# Substitutions in a minibinder against a Streptomyces biotin carboxyl carrier protein

The target was the biotin carboxyl carrier protein of a Streptomyces acetyl-CoA carboxylase, or a domain of it. Its site spanned strands and loops, combining nonpolar side chains, exposed backbone and charged residues.

Target sequence: MVHRLTERAEVMSVSRELQVVASPVVGTFHAAPPQPNASPFVAVGQSVREGDTLCIVEAQGLMNEIPAERAGVIAERLVDHGAPVEYGQPLFTIK

Starting minibinder, 87 residues: SLSPEERAERQAGVARRAAGHWQILADNPGISDRERRSYLARILVPIFNQRMFREAERAVRELLEVTDNPRLRRLYQELLPLIVAAQ

Here is the predicted structure of the unmutated complex.
Amino acid sequence: MVHRLTERAEVMSVSRELQVVASPVVGTFHAAPPQPNASPFVAVGQSVREGDTLCIVEAQGLMNEIPAERAGVIAERLVDHGAPVEYGQPLFTIK
Amino acid sequence: SLSPEERAERQAGVARRAAGHWQILADNPGISDRERRSYLARILVPIFNQRMFREAERAVRELLEVTDNPRLRRLYQELLPLIVAAQ
């Protein structure tokens, strides 16, 4: 009983806070700026603010910066650097 | 003049109409799984982020039918109980 109630309360809290960031275009995912030896824009566990760049999706040579739409903590990165992404595909979760 | 509540209601109406349009495209039997997956993802993410969980549940269940990517499948499988519990 206690175990089940604790899980339910946690589920309700996560569902209210969790945000999914999706790609607005078909393209190639870049975790970091295009400079040599650049660090990734963000790491899992990092706090971000609204407007912070999370990644780039490159489409037809255009570098589309993808910003956080609200403040939070990066929970997951769902795509590897250099991988293709589809329009609407989830890229990150933020909690 | 529009109150904040009336503005919010208008914004919700716009969001529901957009989701409805993507759903019509997703329901077309002549599209590929890739196209259907993309339309459904366009529904899910904004609707989930706006906490419209009834619509999100439908989209997640349909996405699980056409999504093979293991990380995305895990995300959708994890989202589903959250969405259901939040209703």
């Amino acid at each position: 009983m206690v175990h089940r109630l604790t899980e339910r309360a946690e589920v309700m809290s996560v569902s209210r806070e969790l945000q999914v960031v999706a790609s607005p275009v078909v393209g190639t995912f870049h975790a970091a700026p295009p400079q040599p030896n650049a660090s990734p824009f963000v790491a899992v566990g990092q706090s971000v603010r609204e407007g912070d760049t999370l990644c780039i999706v490159e489409a037809q040579g255009l570098m589309n910066e993808i910003p956080a739409e609200r403040a939070g903590v990066i929970a997951e990165r769902l795509v590897d650097h250099g991988a293709p992404v589809e329009y609407g595909q989830p890229l990150f979760t933020i909690k | 003049s529009l109150s904040p509540e009336e503005r919010a209601e208008r914004q919700a109406g716009v969001a529901r109409r957009a989701a409805g349009h993507w759903q019509i495209l997703a329901d077309n039997p002549g599209i590929s799984d890739r196209e259907r997956r993309s339309y459904l993802a366009r529904i899910l993410v904004p609707i989930f982020n706006q906490r419209m969980f009834r619509e999100a549940e439908r989209a997640v269940r349909e996405l699980l039918e056409v999504t093979d990517n293991p990380r995305l499948r895990r995300l959708y499988q994890e989202l589903l109980p959250l969405i259901v519990a939040a209703q």

All structures and outcomes here were predicted, with no affinity measurements behind them. Each variant was built on the working design, the best binder up to that point, and compared with it.

## 1. I24->T and L75->F

Binder I24, in helix 1, had no stable target contact, while L75, in helix 4, rested against target P90. Together, the substitutions produced a gain in predicted binding and were carried forward.

T24 stayed off the interface, but F75 reached target V20, L78 and T93 as well as P90. The larger ring probably filled this mostly nonpolar patch better, although its effect was not isolated. Binder R74 lost its salt bridge to target E76.

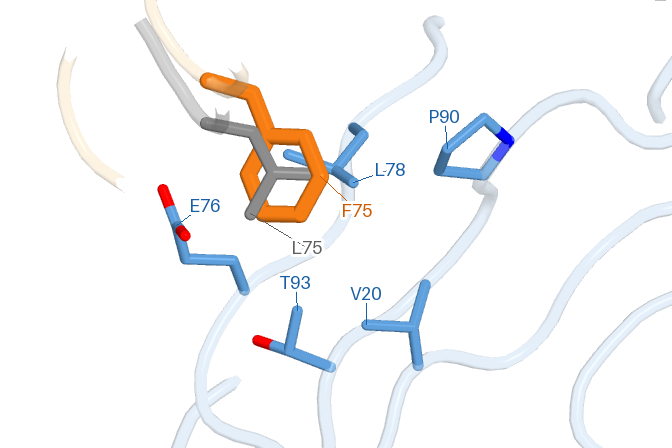
L75->F beside target V20, E76, L78, P90 and T93, with the old side chain gray, the new one orange and target residues blue. The close-ups each come from a single predicted structure, whose polar contacts are dashed; some don't hold up in repeat predictions, and the text doesn't count them.

## 2. D27->E

Binder D27, in helix 1, made no lasting contact with the target. Modelled binding improved, and E27 joined the working design.

E27 made none either. Elsewhere, binder R34 packed against target E86, and binder A86 gained a backbone hydrogen bond to target R16, so any benefit appeared indirect.

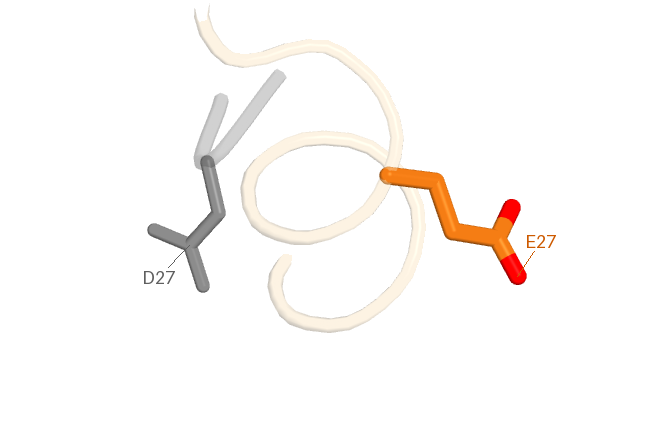
D27->E, with the old binder overlaid on the new pose and no target residue near enough to draw.

## 3. R42->I, R71->L, L72->F and L82->Y

Binder R42 touched target Y87, L72 touched target Q89 and P90, and L82 touched target V11. Binder R71 lay against target L78 and formed a salt bridge with D80. In short, predicted binding was far worse, and the variant was dropped.

I42 and F72 kept their partners, but L71 lost the bridge, and Y82 hydrogen-bonded to the backbone of target L18. The binder shifted, and helix 2 lost contacts with target E86 and the Y87 backbone. These losses plausibly outweighed the new bond.

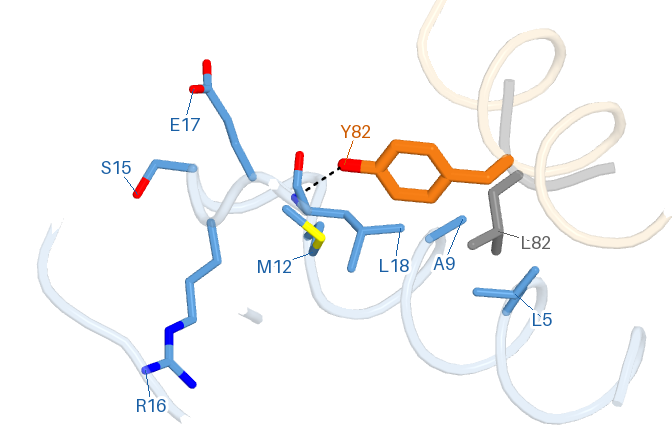
L82->Y near target M12, S15, R16, E17 and L18.

## 4. T24->I, A41->S, Q50->M and R51->G

Binder A41 touched target G88, and R51 hydrogen-bonded to the backbone of target S15, R16 and L18. T24 and Q50 lacked stable target partners. The set produced no net change in computed binding and was not retained.

S41, still small, touched G88, while I24, M50 and G51 made no consistent contact. The R51 hydrogen bonds seemed dispensable, perhaps because water could replace them.

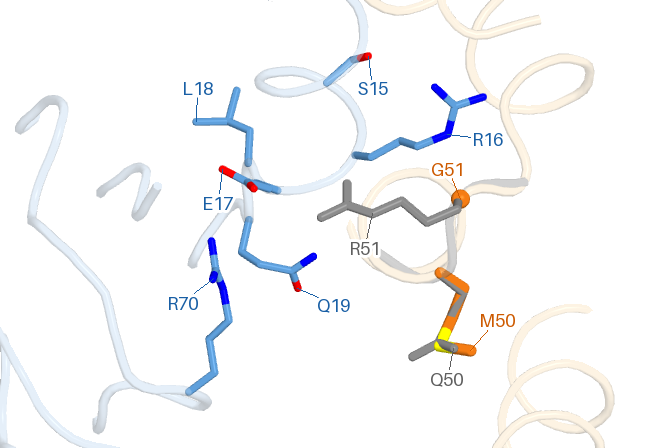
R51->G and Q50->M with target S15 through Q19 and R70.

## 5. R51->G and R71->Q

Binder R51 held the target loop around R16, and R71 paired with target D80. Predicted binding held steady, and the working design stood.

G51 released the loop. Q71 lost the salt bridge but still lay against target L78 and hydrogen-bonded to the R77 backbone, which may have compensated.

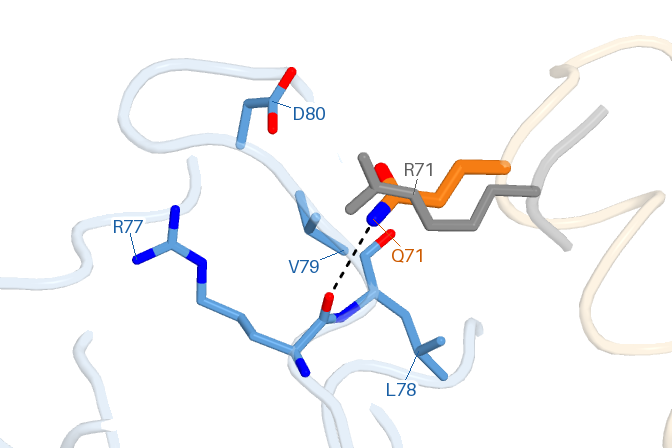
R71->Q beside target R77, L78, V79 and D80.

## 6. R16->E, D33->R, R51->G and V84->E

Of these binder residues, only R51 consistently engaged the target, at the same loop. The prediction was essentially no change in binding, and nothing was adopted.

The new charged side chains found no stable target partners, which probably explained their tolerance. G51 again gave up the loop contacts.

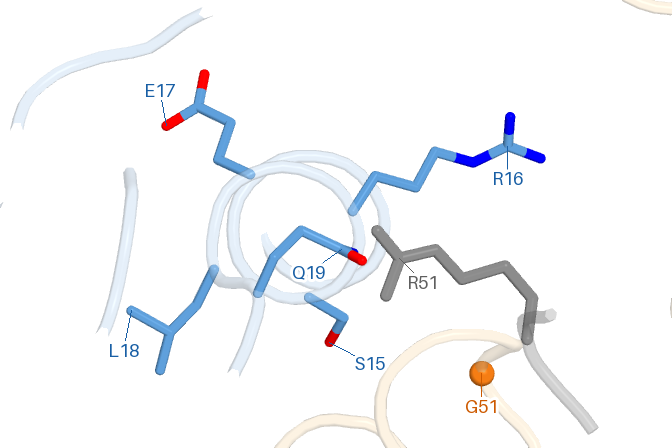
R51->G alongside target S15 through Q19.

## 7. A41->M, P46->G, F53->D and L82->E

Binder A41, F53 and L82 touched target G88, S15 and V11, respectively, and P46 had no regular partner. The substitutions produced a large loss in predicted binding and were discarded.

The binder could not be placed reliably, so contacts offered no explanation. Methionine may have crowded target G88, or glycine may have loosened helix 2.

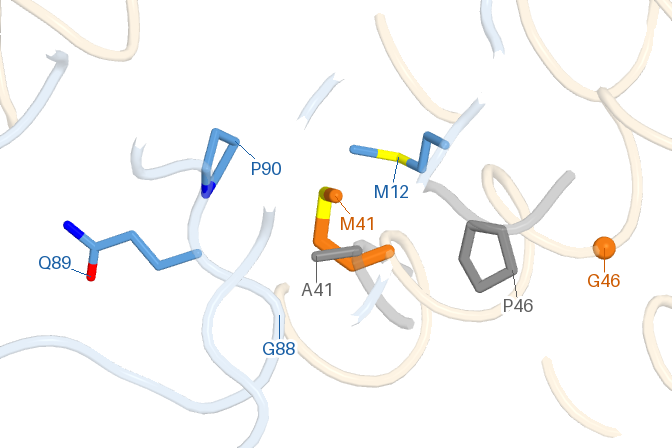
A41->M and P46->G with target M12, G88, Q89 and P90.

## 8. F48->M and L82->T

Binder F48 sat against target L18 and V20, and L82 against target V11. Modelled binding deteriorated, and neither substitution was kept.

In a shifted pose, M48 met target M12 and V14, while T82 only grazed V14. Binder V45 left target V20 and A22. The rigid F48 ring may have held helix 2 in place better than flexible methionine could.

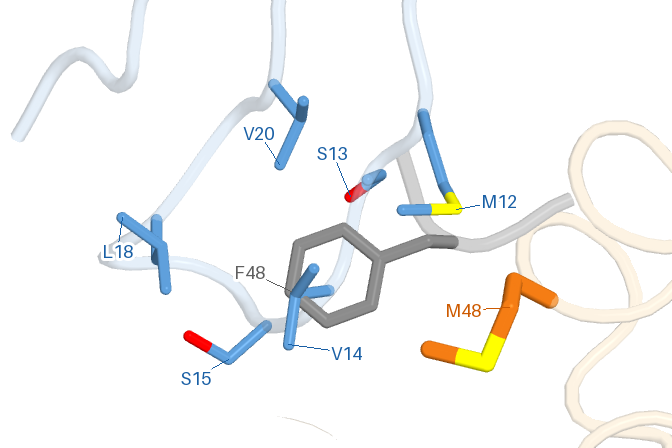
F48->M among target M12, V14, L18 and V20.

## 9. R51->G, F53->A, R71->K and L82->E

Binder R51, F53 and L82 contacted the target stretch from V11 to L18, while R71 engaged target L78 and D80. Binding was expected to be worse, so the working design remained.

K71 preserved both partners, and E82 formed a salt bridge with target R16. However, the binder moved, and its A41, V45 and F48 lost target G88, A22 and V20, respectively. The new charge pair apparently could not repay that packing.

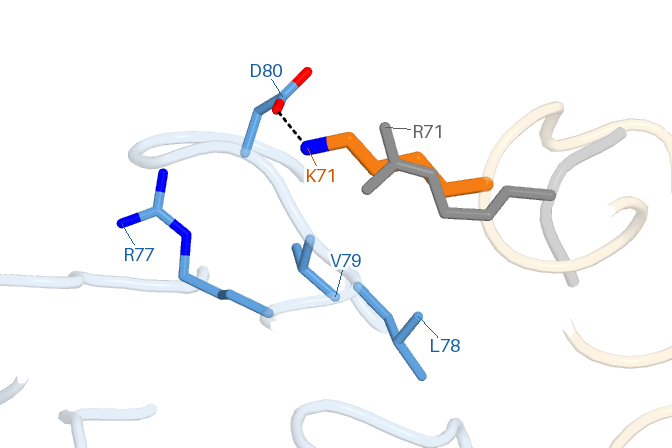
R71->K beside target R77 through D80.

## 10. W22->R, I47->H, R51->G and F53->D

Binder W22 and I47 had no persistent target contacts, R51 bonded to the target loop backbone, and F53 touched target S15. The combination produced a gain in predicted binding and became the working design.

D53 formed a salt bridge with target R16, against which binder F48 now also packed. G51 only brushed R16, and R22 and H47 stayed off the interface. Removing a positive charge and adding a negative one plausibly suited this arginine. Still, no substitution was isolated, and D53 had not rescued variant 7.

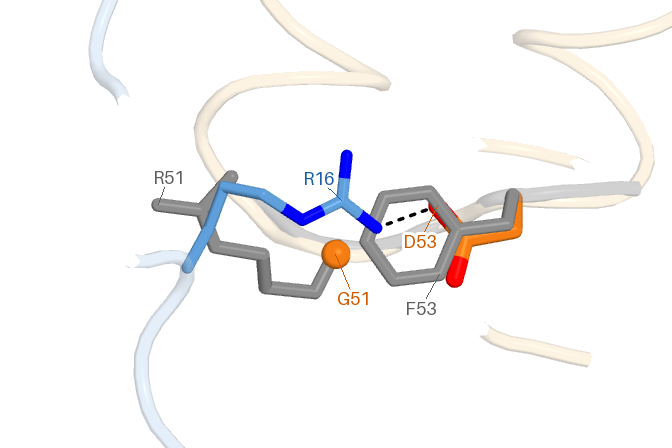
R51->G and F53->D near target R16, with the old binder overlaid on the new pose.

## 11. G20->E

Binder G20, in helix 1, had no stable target partner. Computed binding held steady, and the substitution was set aside. E20 also found no partner, consistent with a position outside the interface.

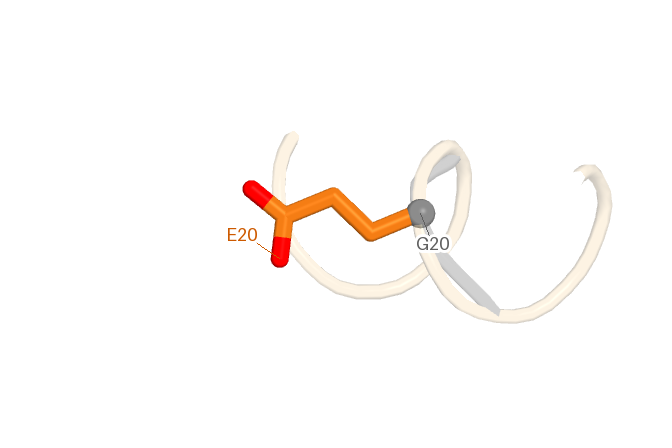
G20->E, with the old binder overlaid on the new pose and no target residue within drawing range.

## 12. R42->V

Binder R42 leaned on target Y87. The prediction was about the same binding, so R42 stayed.

V42 kept that contact, and binder S38 also packed against the tyrosine. Position 42 therefore seemed to need no charge.

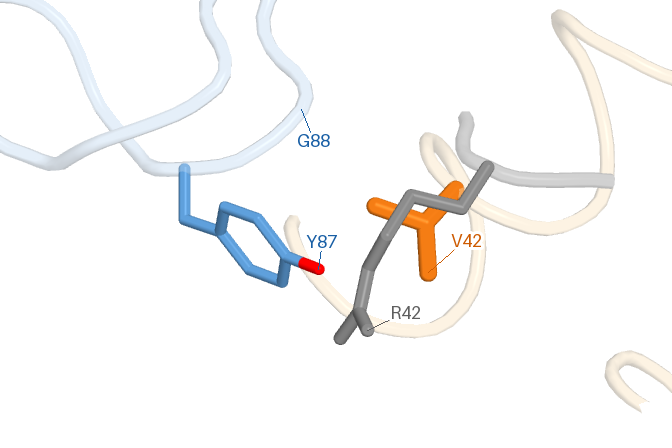
R42->V beside target Y87 and G88.

## 13. E78->R

Binder E78 sat near the similarly charged target E76. Reversing its charge produced no net change in predicted binding and was not carried forward.

R78 did form a salt bridge with E76. Such pairs often contribute little when exposed to water, which may have applied here.

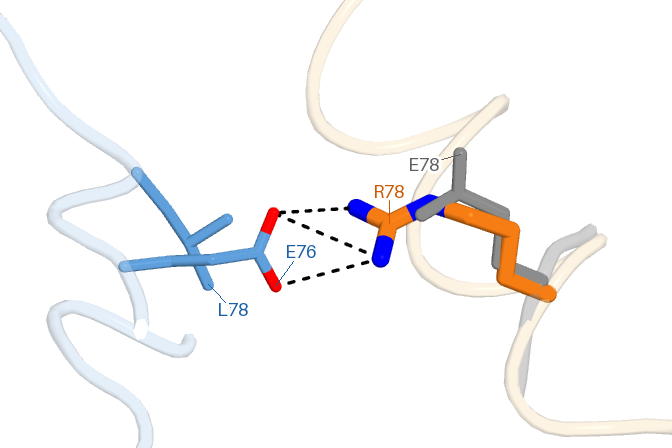
E78->R with target E76 and L78.

## 14. V45->L and L79->R

Binder V45 nestled against target V20 and A22, while L79 only skimmed target L18. Modelled binding deteriorated sharply, and the pair was rejected.

No dependable binding geometry emerged. Leucine may have been too large at position 45, or arginine may have disturbed nonpolar packing around position 79.

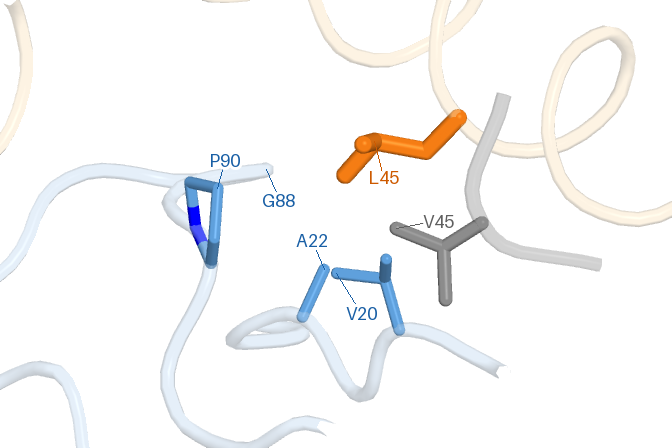
V45->L among target V20, A22, G88 and P90.

## 15. F48->L and Y76->E

Binder F48 covered target R16, L18 and V20, and Y76 rested on target P90. Binding was predicted to be far worse, and both aromatic residues were retained.

The variant's placement was too uncertain to assign contacts. Shrinking one side chain and putting a charge beside P90 probably undermined the nonpolar interface, in unknown proportions.

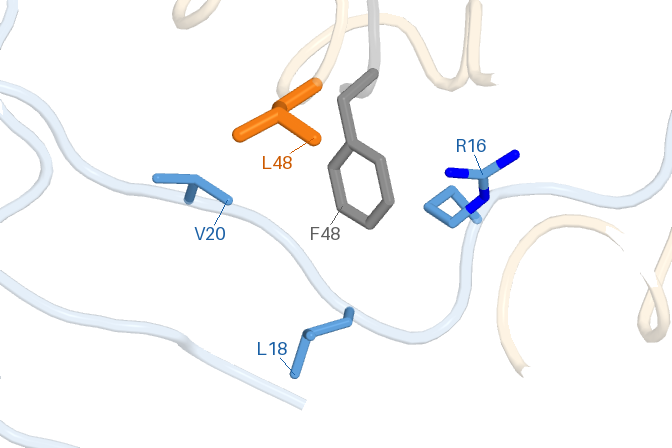
F48->L near target R16, L18 and V20, with the variant overlaid on the earlier design's pose.

## 16. R7->K

Binder R7, in helix 1, made glancing contact with target S15. The substitution produced no net change in computed binding and was not adopted.

K7 kept the charge and only grazed target V14, suggesting a peripheral role. Binder N49 lost a backbone hydrogen bond to target Q19 without evident cost.

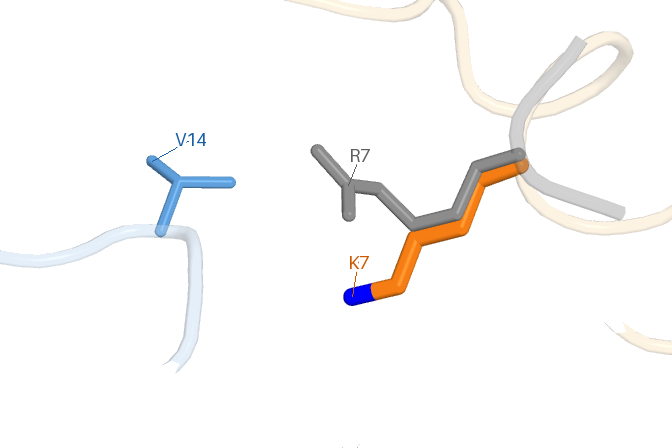
R7->K near target V14, with the old binder overlaid on the new pose.

## Final design and target preferences

Variant 10 was the best design, carrying W22->R, I24->T, D27->E, I47->H, R51->G, F53->D and L75->F. Its predicted binding was far better than that of the starting design, and its interface was modelled with confidence.

Final sequence: SLSPEERAERQAGVARRAAGHRQTLAENPGISDRERRSYLARILVPHFNQGMDREAERAVRELLEVTDNPRLRRFYQELLPLIVAAQ

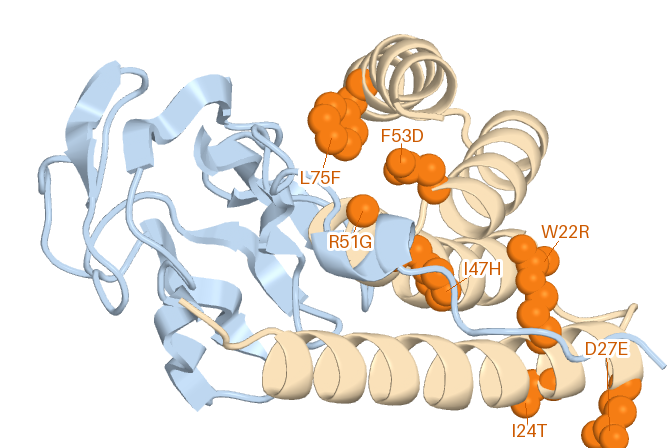
The final complex, with the target pale blue, the binder pale orange and side chains differing from the start as orange spheres.

The predictions favored a nonpolar center built from binder helices 2 and 4. Compact A41 and V45 fitted against target G88, V20 and A22, while aromatic F48, F75 and Y76, together with L72, covered target L18, V20, L78 and P90. Binder S38 and N49 supplied hydrogen bonds to the target backbone.

Around this center, the favored design paired binder R37 with target E86, R71 with target D80, and an acidic residue at 53, alongside G51, with target R16. Valine was tolerated at binder position 42, as was glutamine at 71. E27 helped without directly touching the target.

The predictions argued against enlarging binder A41 or V45, replacing the rings at 48 or 76, charging L79 or substituting L82, although each warning came from combined substitutions. New hydrogen bonds or salt bridges did not make up for displacing helix 2.